The target is the HTH deoR-type domain-containing protein from Patescibacteria group.

Target sequence: MLRVKKELEKETISPDTALQEHHQKIIDYIKEKGYITDKEYSKLTERAKPTRNLDFNKLIDFGIIEKIGKGKATYYKLKKST

Starting binder sequence: DKEAIKFLKKFMDDFDNFMASLIDSAKELLRGESESITRSVLQYFYNFHDYIKNILEKILKILKKLAQ

Every structure described here is modelled, and every effect is inferred from how a structure prediction model scores the interface; nothing has been measured in a laboratory.

Ala20 lies in the binder's first helix and packs on the target's Leu54. The parent sequence is the best design so far, which at this point is the starting design. If p.Ala20Glu were the only difference from it, would predicted binding remain the same?

Yes, it is predicted to remain about the same. Glu20 makes only slight contact with the target's Leu54 and Asn57. The small alanine contact probably contributes little, so losing it for a charged side chain costs little. The parent sequence is unchanged.

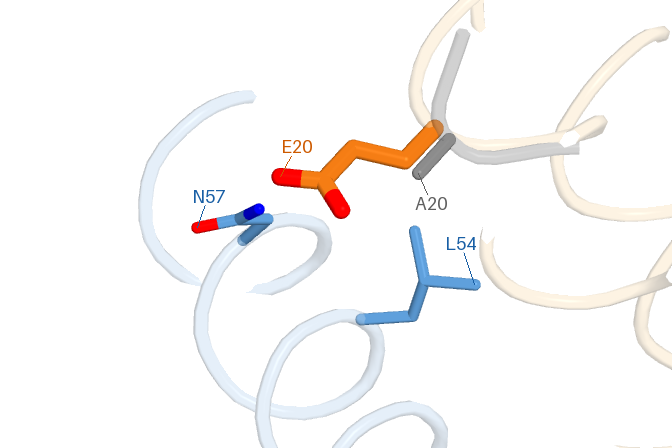
Close-up of p.Ala20Glu, with the old side chain in gray, the new one in orange and the target's Leu54 and Asn57 in blue. Here and below, any dashes link polar atoms that lie close in one sampled model; the discussion ignores those that don't recur across predictions.

Tyr46, in the binder's second helix, packs on the target's Lys58, Asp61 and Phe62, and hydrogen-bonds to Asp61 and to the backbone of Asn57. Evaluate the effect of p.Tyr46Asp on the predicted affinity of the binder for the target.

Predicted affinity decreases sharply. The model no longer settles on a confident placement for the mutant, so no new contacts can be read. A likely reason is that aspartate gives up the aromatic ring and brings a negative charge towards the target's Asp61. The edit is dropped.

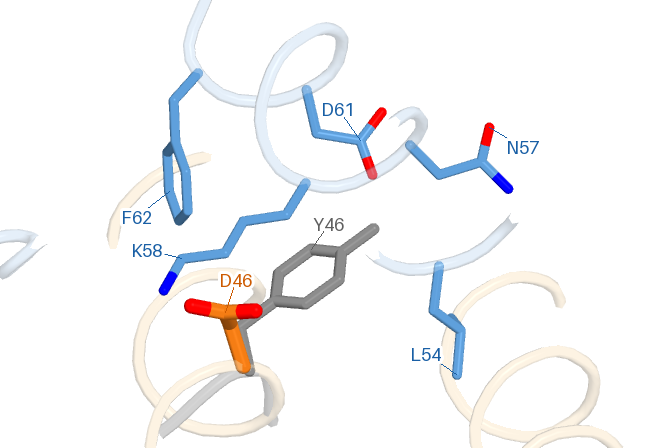
Close-up of p.Tyr46Asp, the variant laid onto the earlier design's pose, with the target's Leu54, Asn57, Lys58, Asp61 and Phe62.

Ser40, also in the second helix, lies at the edge of the interface, with slight contact to the target's Leu8 and Glu11. If the p.Ser40Asn mutant were made, would it be predicted to lose grip on the target?

No, its predicted grip stays about the same. Asn40 has no steady contact with the target. Both side chains are polar and neither is firmly engaged, which probably explains the indifference. The parent sequence stays as it was.

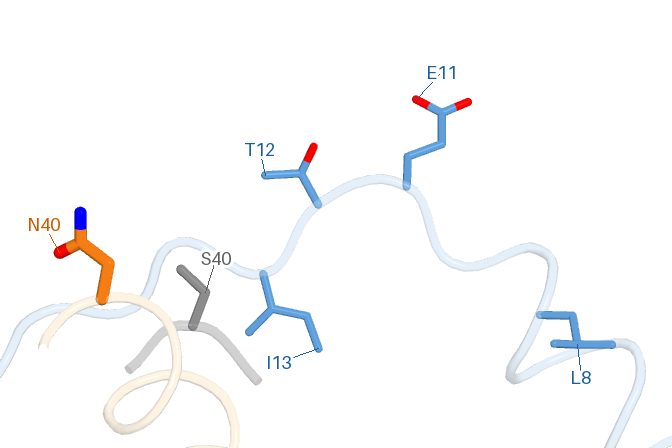
Close-up of p.Ser40Asn, with the target's Leu8, Glu11, Thr12 and Ile13.

Tyr44 of the binder hydrogen-bonds to the target's Glu11. If p.Tyr44Asn were the only difference from the parent sequence, would predicted binding remain the same?

Yes, about the same. Asn44 makes no steady contact, and the binder's Leu42 also stops packing on the target's Asp61, yet the prediction hardly moves. The inference is that the Glu11 hydrogen bond is worth little here. The edit is not carried forward.

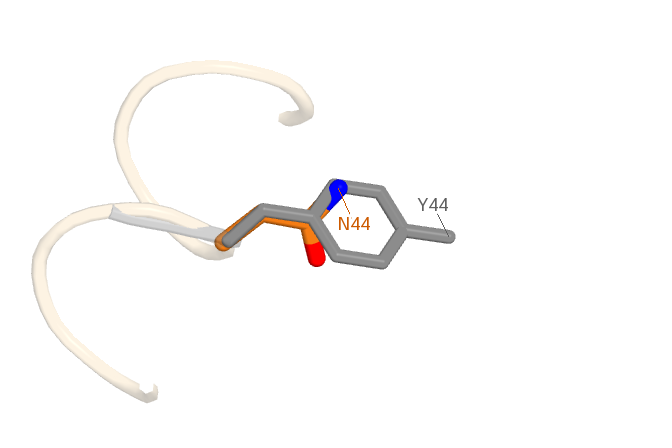
Close-up of p.Tyr44Asn, the old binder laid onto the new pose, with no target residue close enough to be drawn.

Lys53, in the second helix, packs on the target's Thr51 and hydrogen-bonds to it. Evaluate the effect of p.Lys53Ile on predicted affinity.

Predicted affinity increases. Ile53 touches the target's Arg47 and Thr51 only lightly, and Leu42 loses its packing on Asp61, so the gain doesn't come from added contacts. One possible reason is that the edit removes a positive charge close to the positively charged Arg47. The edit is kept, and the parent sequence now carries Ile53.

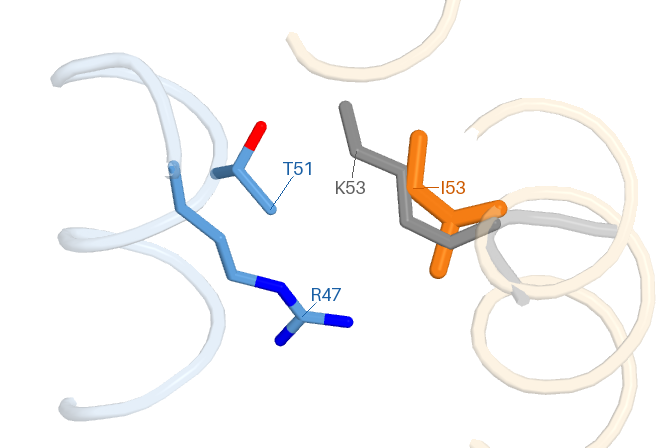
Close-up of p.Lys53Ile, the old binder laid onto the new pose, with the target's Arg47 and Thr51.

Ile23, in the first helix, has slight contact with the target's Leu54 and Asp61. If the p.Ile23Tyr mutant were made, would it be predicted to lose grip on the target?

Yes, its predicted grip loosens greatly, and the model finds no placement it trusts. Tyrosine is bulkier than isoleucine, and there may be no room for it at this spot. The parent sequence keeps Ile23.

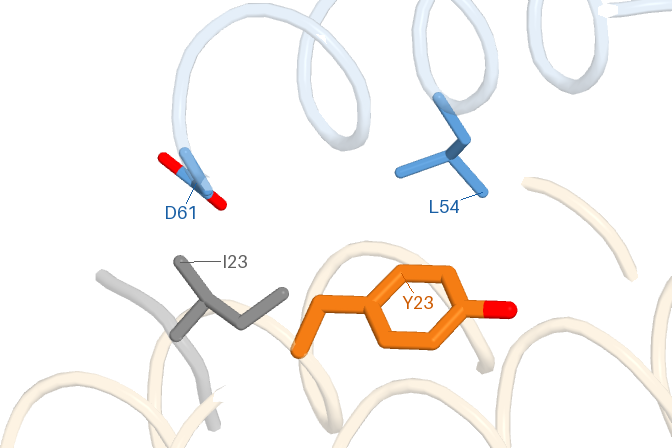
Close-up of p.Ile23Tyr, with the target's Leu54 and Asp61.

Lys58, further along the second helix, has no steady contact with the target. If p.Lys58Ile were the only difference from the parent sequence, would predicted binding remain the same?

Yes, about the same. Ile58 has no steady contact either, so even a change from charged to greasy probably goes unnoticed by the target. The edit is dropped.

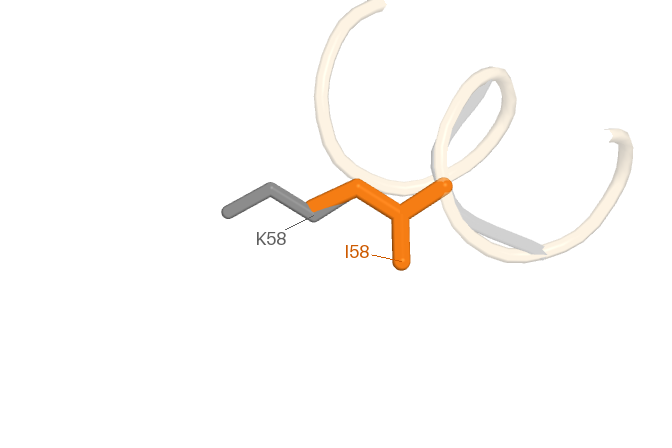
Close-up of p.Lys58Ile, the old binder laid onto the new pose, with no target residue close enough to be drawn.

Lys27, in the first helix, forms a salt bridge with the target's Asp61. Evaluate the effect of p.Lys27Tyr on predicted affinity.

Predicted affinity falls by a large margin. Tyr27 has no steady contact with the target, and elsewhere the binder's Asp50 now sits close to the target's Asp55, a pairing of like charges. Tyrosine is uncharged and cannot replace the salt bridge, which is the likeliest source of the loss. Lys27 stays.

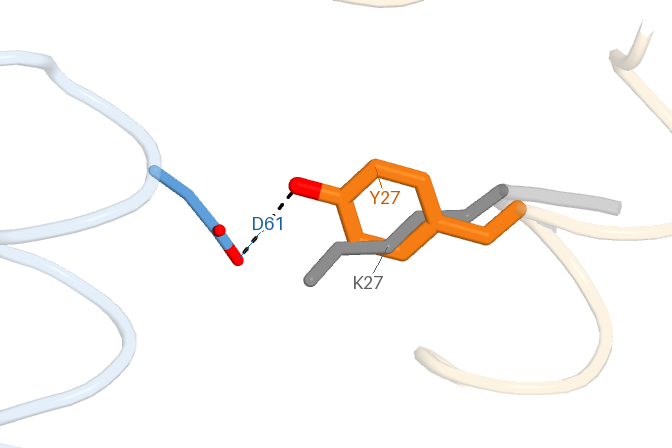
Close-up of p.Lys27Tyr, with the target's Asp61.

Ile53, gained earlier, rests lightly against the target's Arg47 and Thr51. If the p.Ile53Tyr mutant were made, would it be predicted to lose grip on the target?

Yes, its predicted grip loosens greatly, although Tyr53 packs more firmly on Thr51 than isoleucine did. At the same time, the binder's Glu57 loses its salt bridge with Arg47. The larger side chain may disturb that neighbouring pair. The parent sequence keeps Ile53.

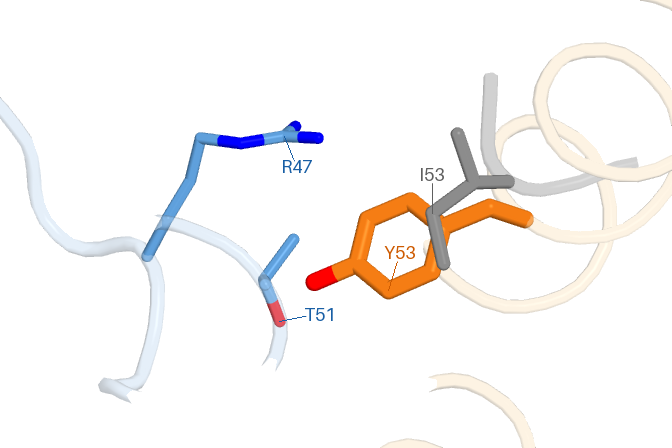
Close-up of p.Ile53Tyr, with the target's Arg47 and Thr51.

Leu42, in the second helix, is in slight contact with the target's Asp61 and Phe62. If p.Leu42Phe were the only difference from the parent sequence, would predicted binding remain the same?

No, it is predicted to decrease greatly. Phe42 does pack on Asp61, but the binder's Arg39 no longer packs on Phe62. The bulkier ring possibly shifts its surroundings, at a cost greater than its own contact repays. The edit is dropped.

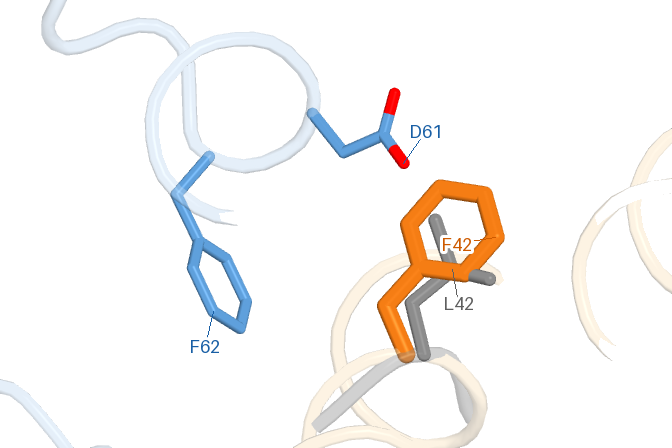
Close-up of p.Leu42Phe, the old binder laid onto the new pose, with the target's Asp61 and Phe62.

Leu8, in the first helix, has no steady contact with the target. Evaluate the effect of p.Leu8Phe on predicted affinity.

There is no discernible effect on predicted affinity. Phe8 stays clear of the target too, and swaps one hydrophobic side chain for another. Elsewhere, Arg39 gains a hydrogen bond to the backbone of the target's Phe62, without a visible benefit overall. The parent sequence is unchanged.

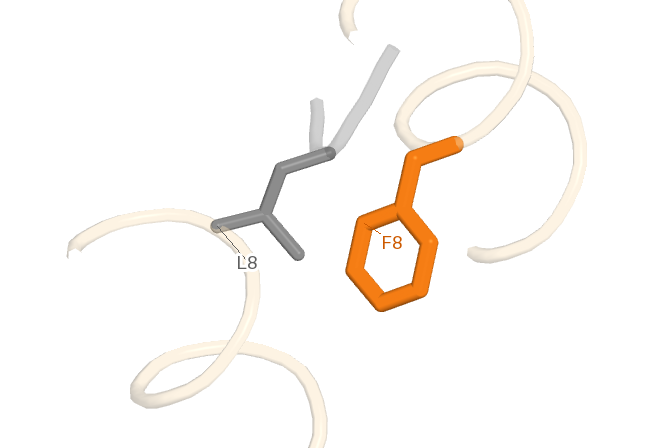
Close-up of p.Leu8Phe, with no target residue close enough to be drawn.

Glu57, in the second helix, packs on the target's Arg47 and forms a salt bridge with it. If the p.Glu57Ser mutant were made, would it be predicted to lose grip on the target?

Yes, its predicted grip loosens. Ser57 has no steady contact with the target. Serine is short and uncharged, so the attraction to Arg47 is gone, which probably accounts for the loss. Glu57 stays.

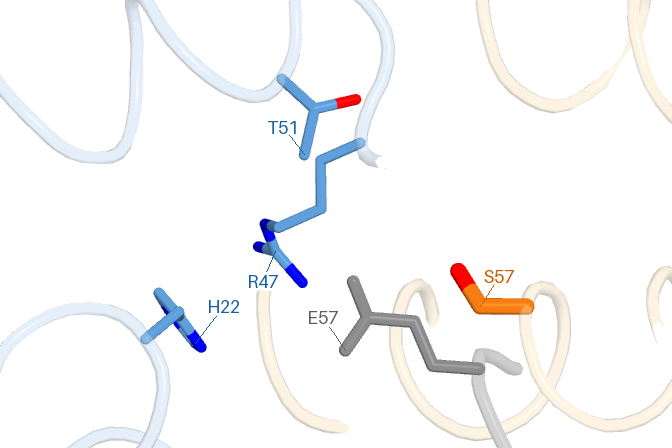
Close-up of p.Glu57Ser, with the target's His22, Arg47 and Thr51.

Gln43, in the second helix, packs on the target's Phe62. If p.Gln43Ala were the only difference from the parent sequence, would predicted binding remain the same?

No, it is predicted to increase. Ala43 still packs on Phe62, while Leu42 now packs on Asp61 and the binder's Asn47 hydrogen-bonds to the target's Thr17. A smaller, nonpolar side chain may suit the phenylalanine and let its neighbours settle closer. The edit is kept, so the parent sequence now carries Ile53 and Ala43.

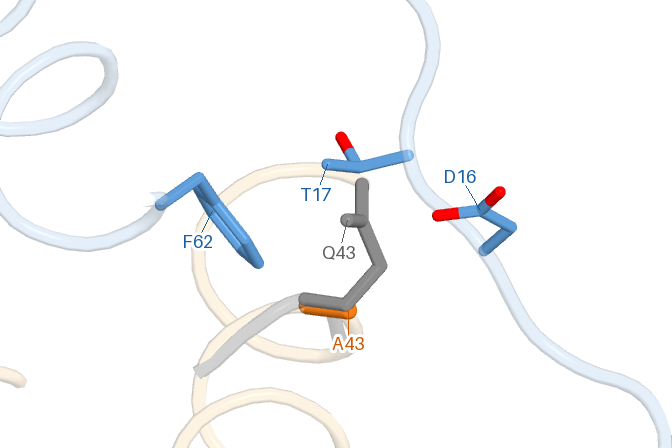
Close-up of p.Gln43Ala, the old binder laid onto the new pose, with the target's Asp16, Thr17 and Phe62.

Asp24, in the first helix, has no steady contact with the target. Evaluate the effect of p.Asp24Asn on predicted affinity.

Predicted affinity increases. Asn24 doesn't reach the target either. Elsewhere, the binder's Asn54 gains a hydrogen bond to the target's Gln20, while its Asp13 stops packing on Pro50. The edit removes a negative charge, but these contacts don't clearly explain the gain. The edit is kept, and Asn24 joins the parent sequence.

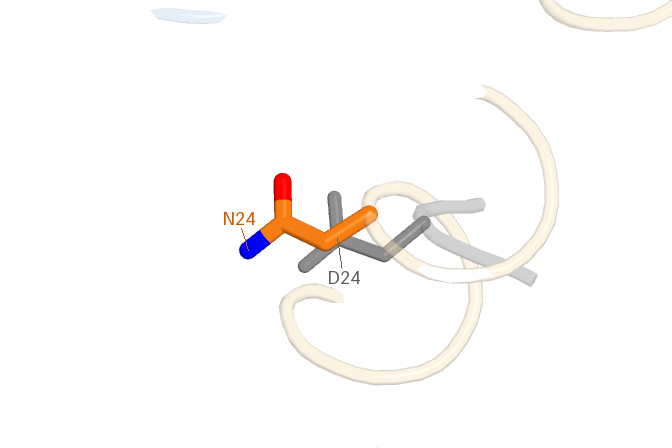
Close-up of p.Asp24Asn, with no target residue close enough to be drawn.

Arg39, in the second helix, packs on the target's Phe62 and hydrogen-bonds to its backbone. If the p.Arg39Lys mutant were made, would it be predicted to lose grip on the target?

Yes, its predicted grip loosens. Lys39 still packs on Phe62 but lacks the hydrogen bond. The positive charge is the same in both, so the lost hydrogen bond is the likelier reason. Arg39 stays.

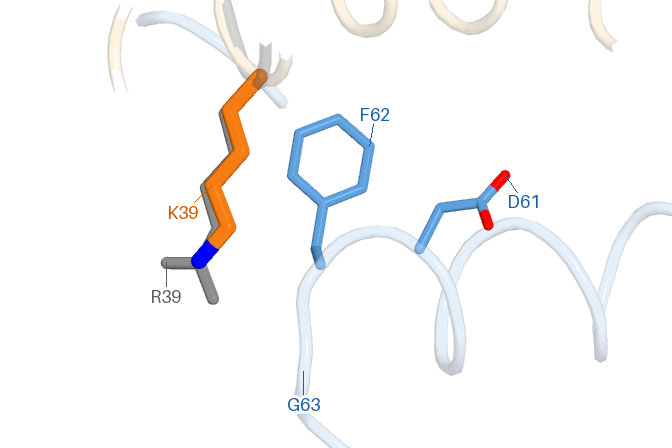
Close-up of p.Arg39Lys, with the target's Asp61, Phe62 and Gly63.

In the current parent sequence, Tyr46 packs on the target's Asn57, Lys58, Asp61 and Phe62, and hydrogen-bonds to Asp61. If p.Tyr46Glu were the only difference, would predicted binding remain the same?

No, it is predicted to decrease greatly, and again no placement is confident. Like aspartate at this position, glutamate lacks the ring and would probably be repelled by Asp61. The edit is dropped.

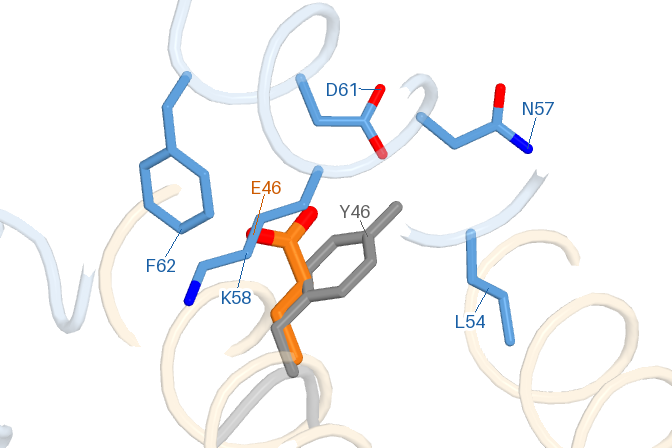
Close-up of p.Tyr46Glu, the variant laid onto the earlier design's pose, with the target's Leu54, Asn57, Lys58, Asp61 and Phe62.

Glu57 still packs on the target's Arg47 and pairs with it in a salt bridge. Evaluate the effect of p.Glu57Gly on predicted affinity.

Predicted affinity decreases sharply. Gly57 has no steady contact. Asn47 gains a hydrogen bond to the target's Lys58 and Ile53 packs on Thr51, but Tyr46 stops packing on Phe62 and Asp50 comes close to the like-charged Asp55. Glycine loses the salt bridge, as serine does, and also tends to loosen a helix, which may be why the drop is larger. Glu57 stays.

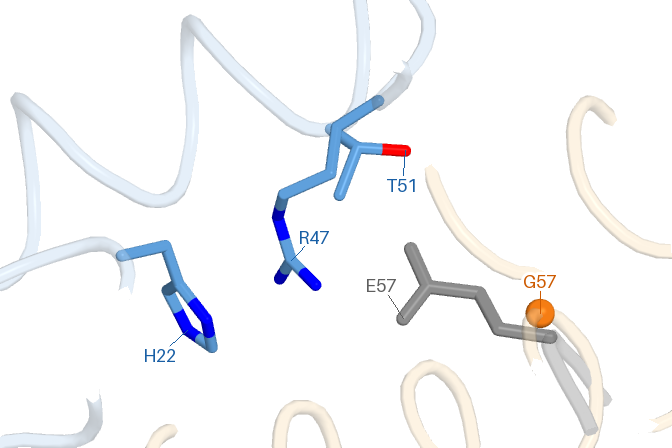
Close-up of p.Glu57Gly, with the target's His22, Arg47 and Thr51.

The best design overall is therefore the parent sequence carrying p.Asp24Asn/p.Gln43Ala/p.Lys53Ile. It is predicted to bind far better than the starting design, through an interface modelled with confidence.

Final binder sequence: DKEAIKFLKKFMDDFDNFMASLINSAKELLRGESESITRSVLAYFYNFHDYIINILEKILKILKKLAQ

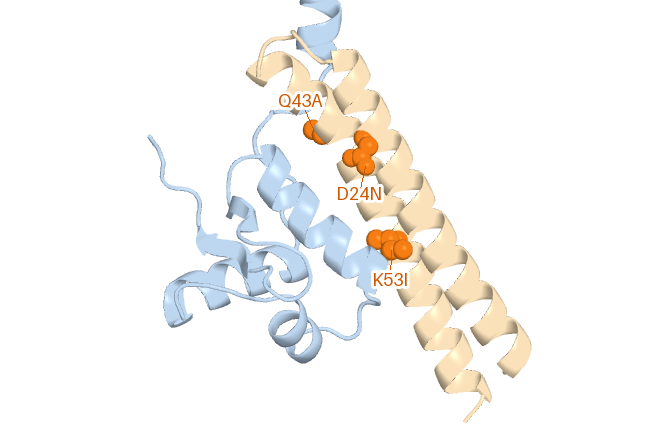
The whole final complex, with the target in pale blue, the binder in pale orange and the side chains that differ from the start as orange spheres.

What does this target want from a binder? The predictions favor an aromatic Tyr46 against the target's Asn57, Lys58, Asp61 and Phe62; both acids tried there fail badly. They favor charges that answer the target's own: Lys27 facing Asp61, and Glu57 facing Arg47. Arg39 is preferred to lysine beside Phe62, probably for its hydrogen bond to the backbone.

Size matters as well. Small Ala43 is favored against Phe62, and Ile53 does better than either lysine or tyrosine near Arg47 and Thr51. Added aromatic bulk is best avoided at Ile23, Leu42 and Ile53, even where it brings a new contact. Positions 8, 20, 40, 44 and 58 tolerate the single changes tried, so they offer little leverage on this evidence. Asn24 is favored for reasons the contacts leave open. Asp16, His49, Asp50 and Asn54 also touch the target in the final model, but no edit tests them, so their importance remains an assumption.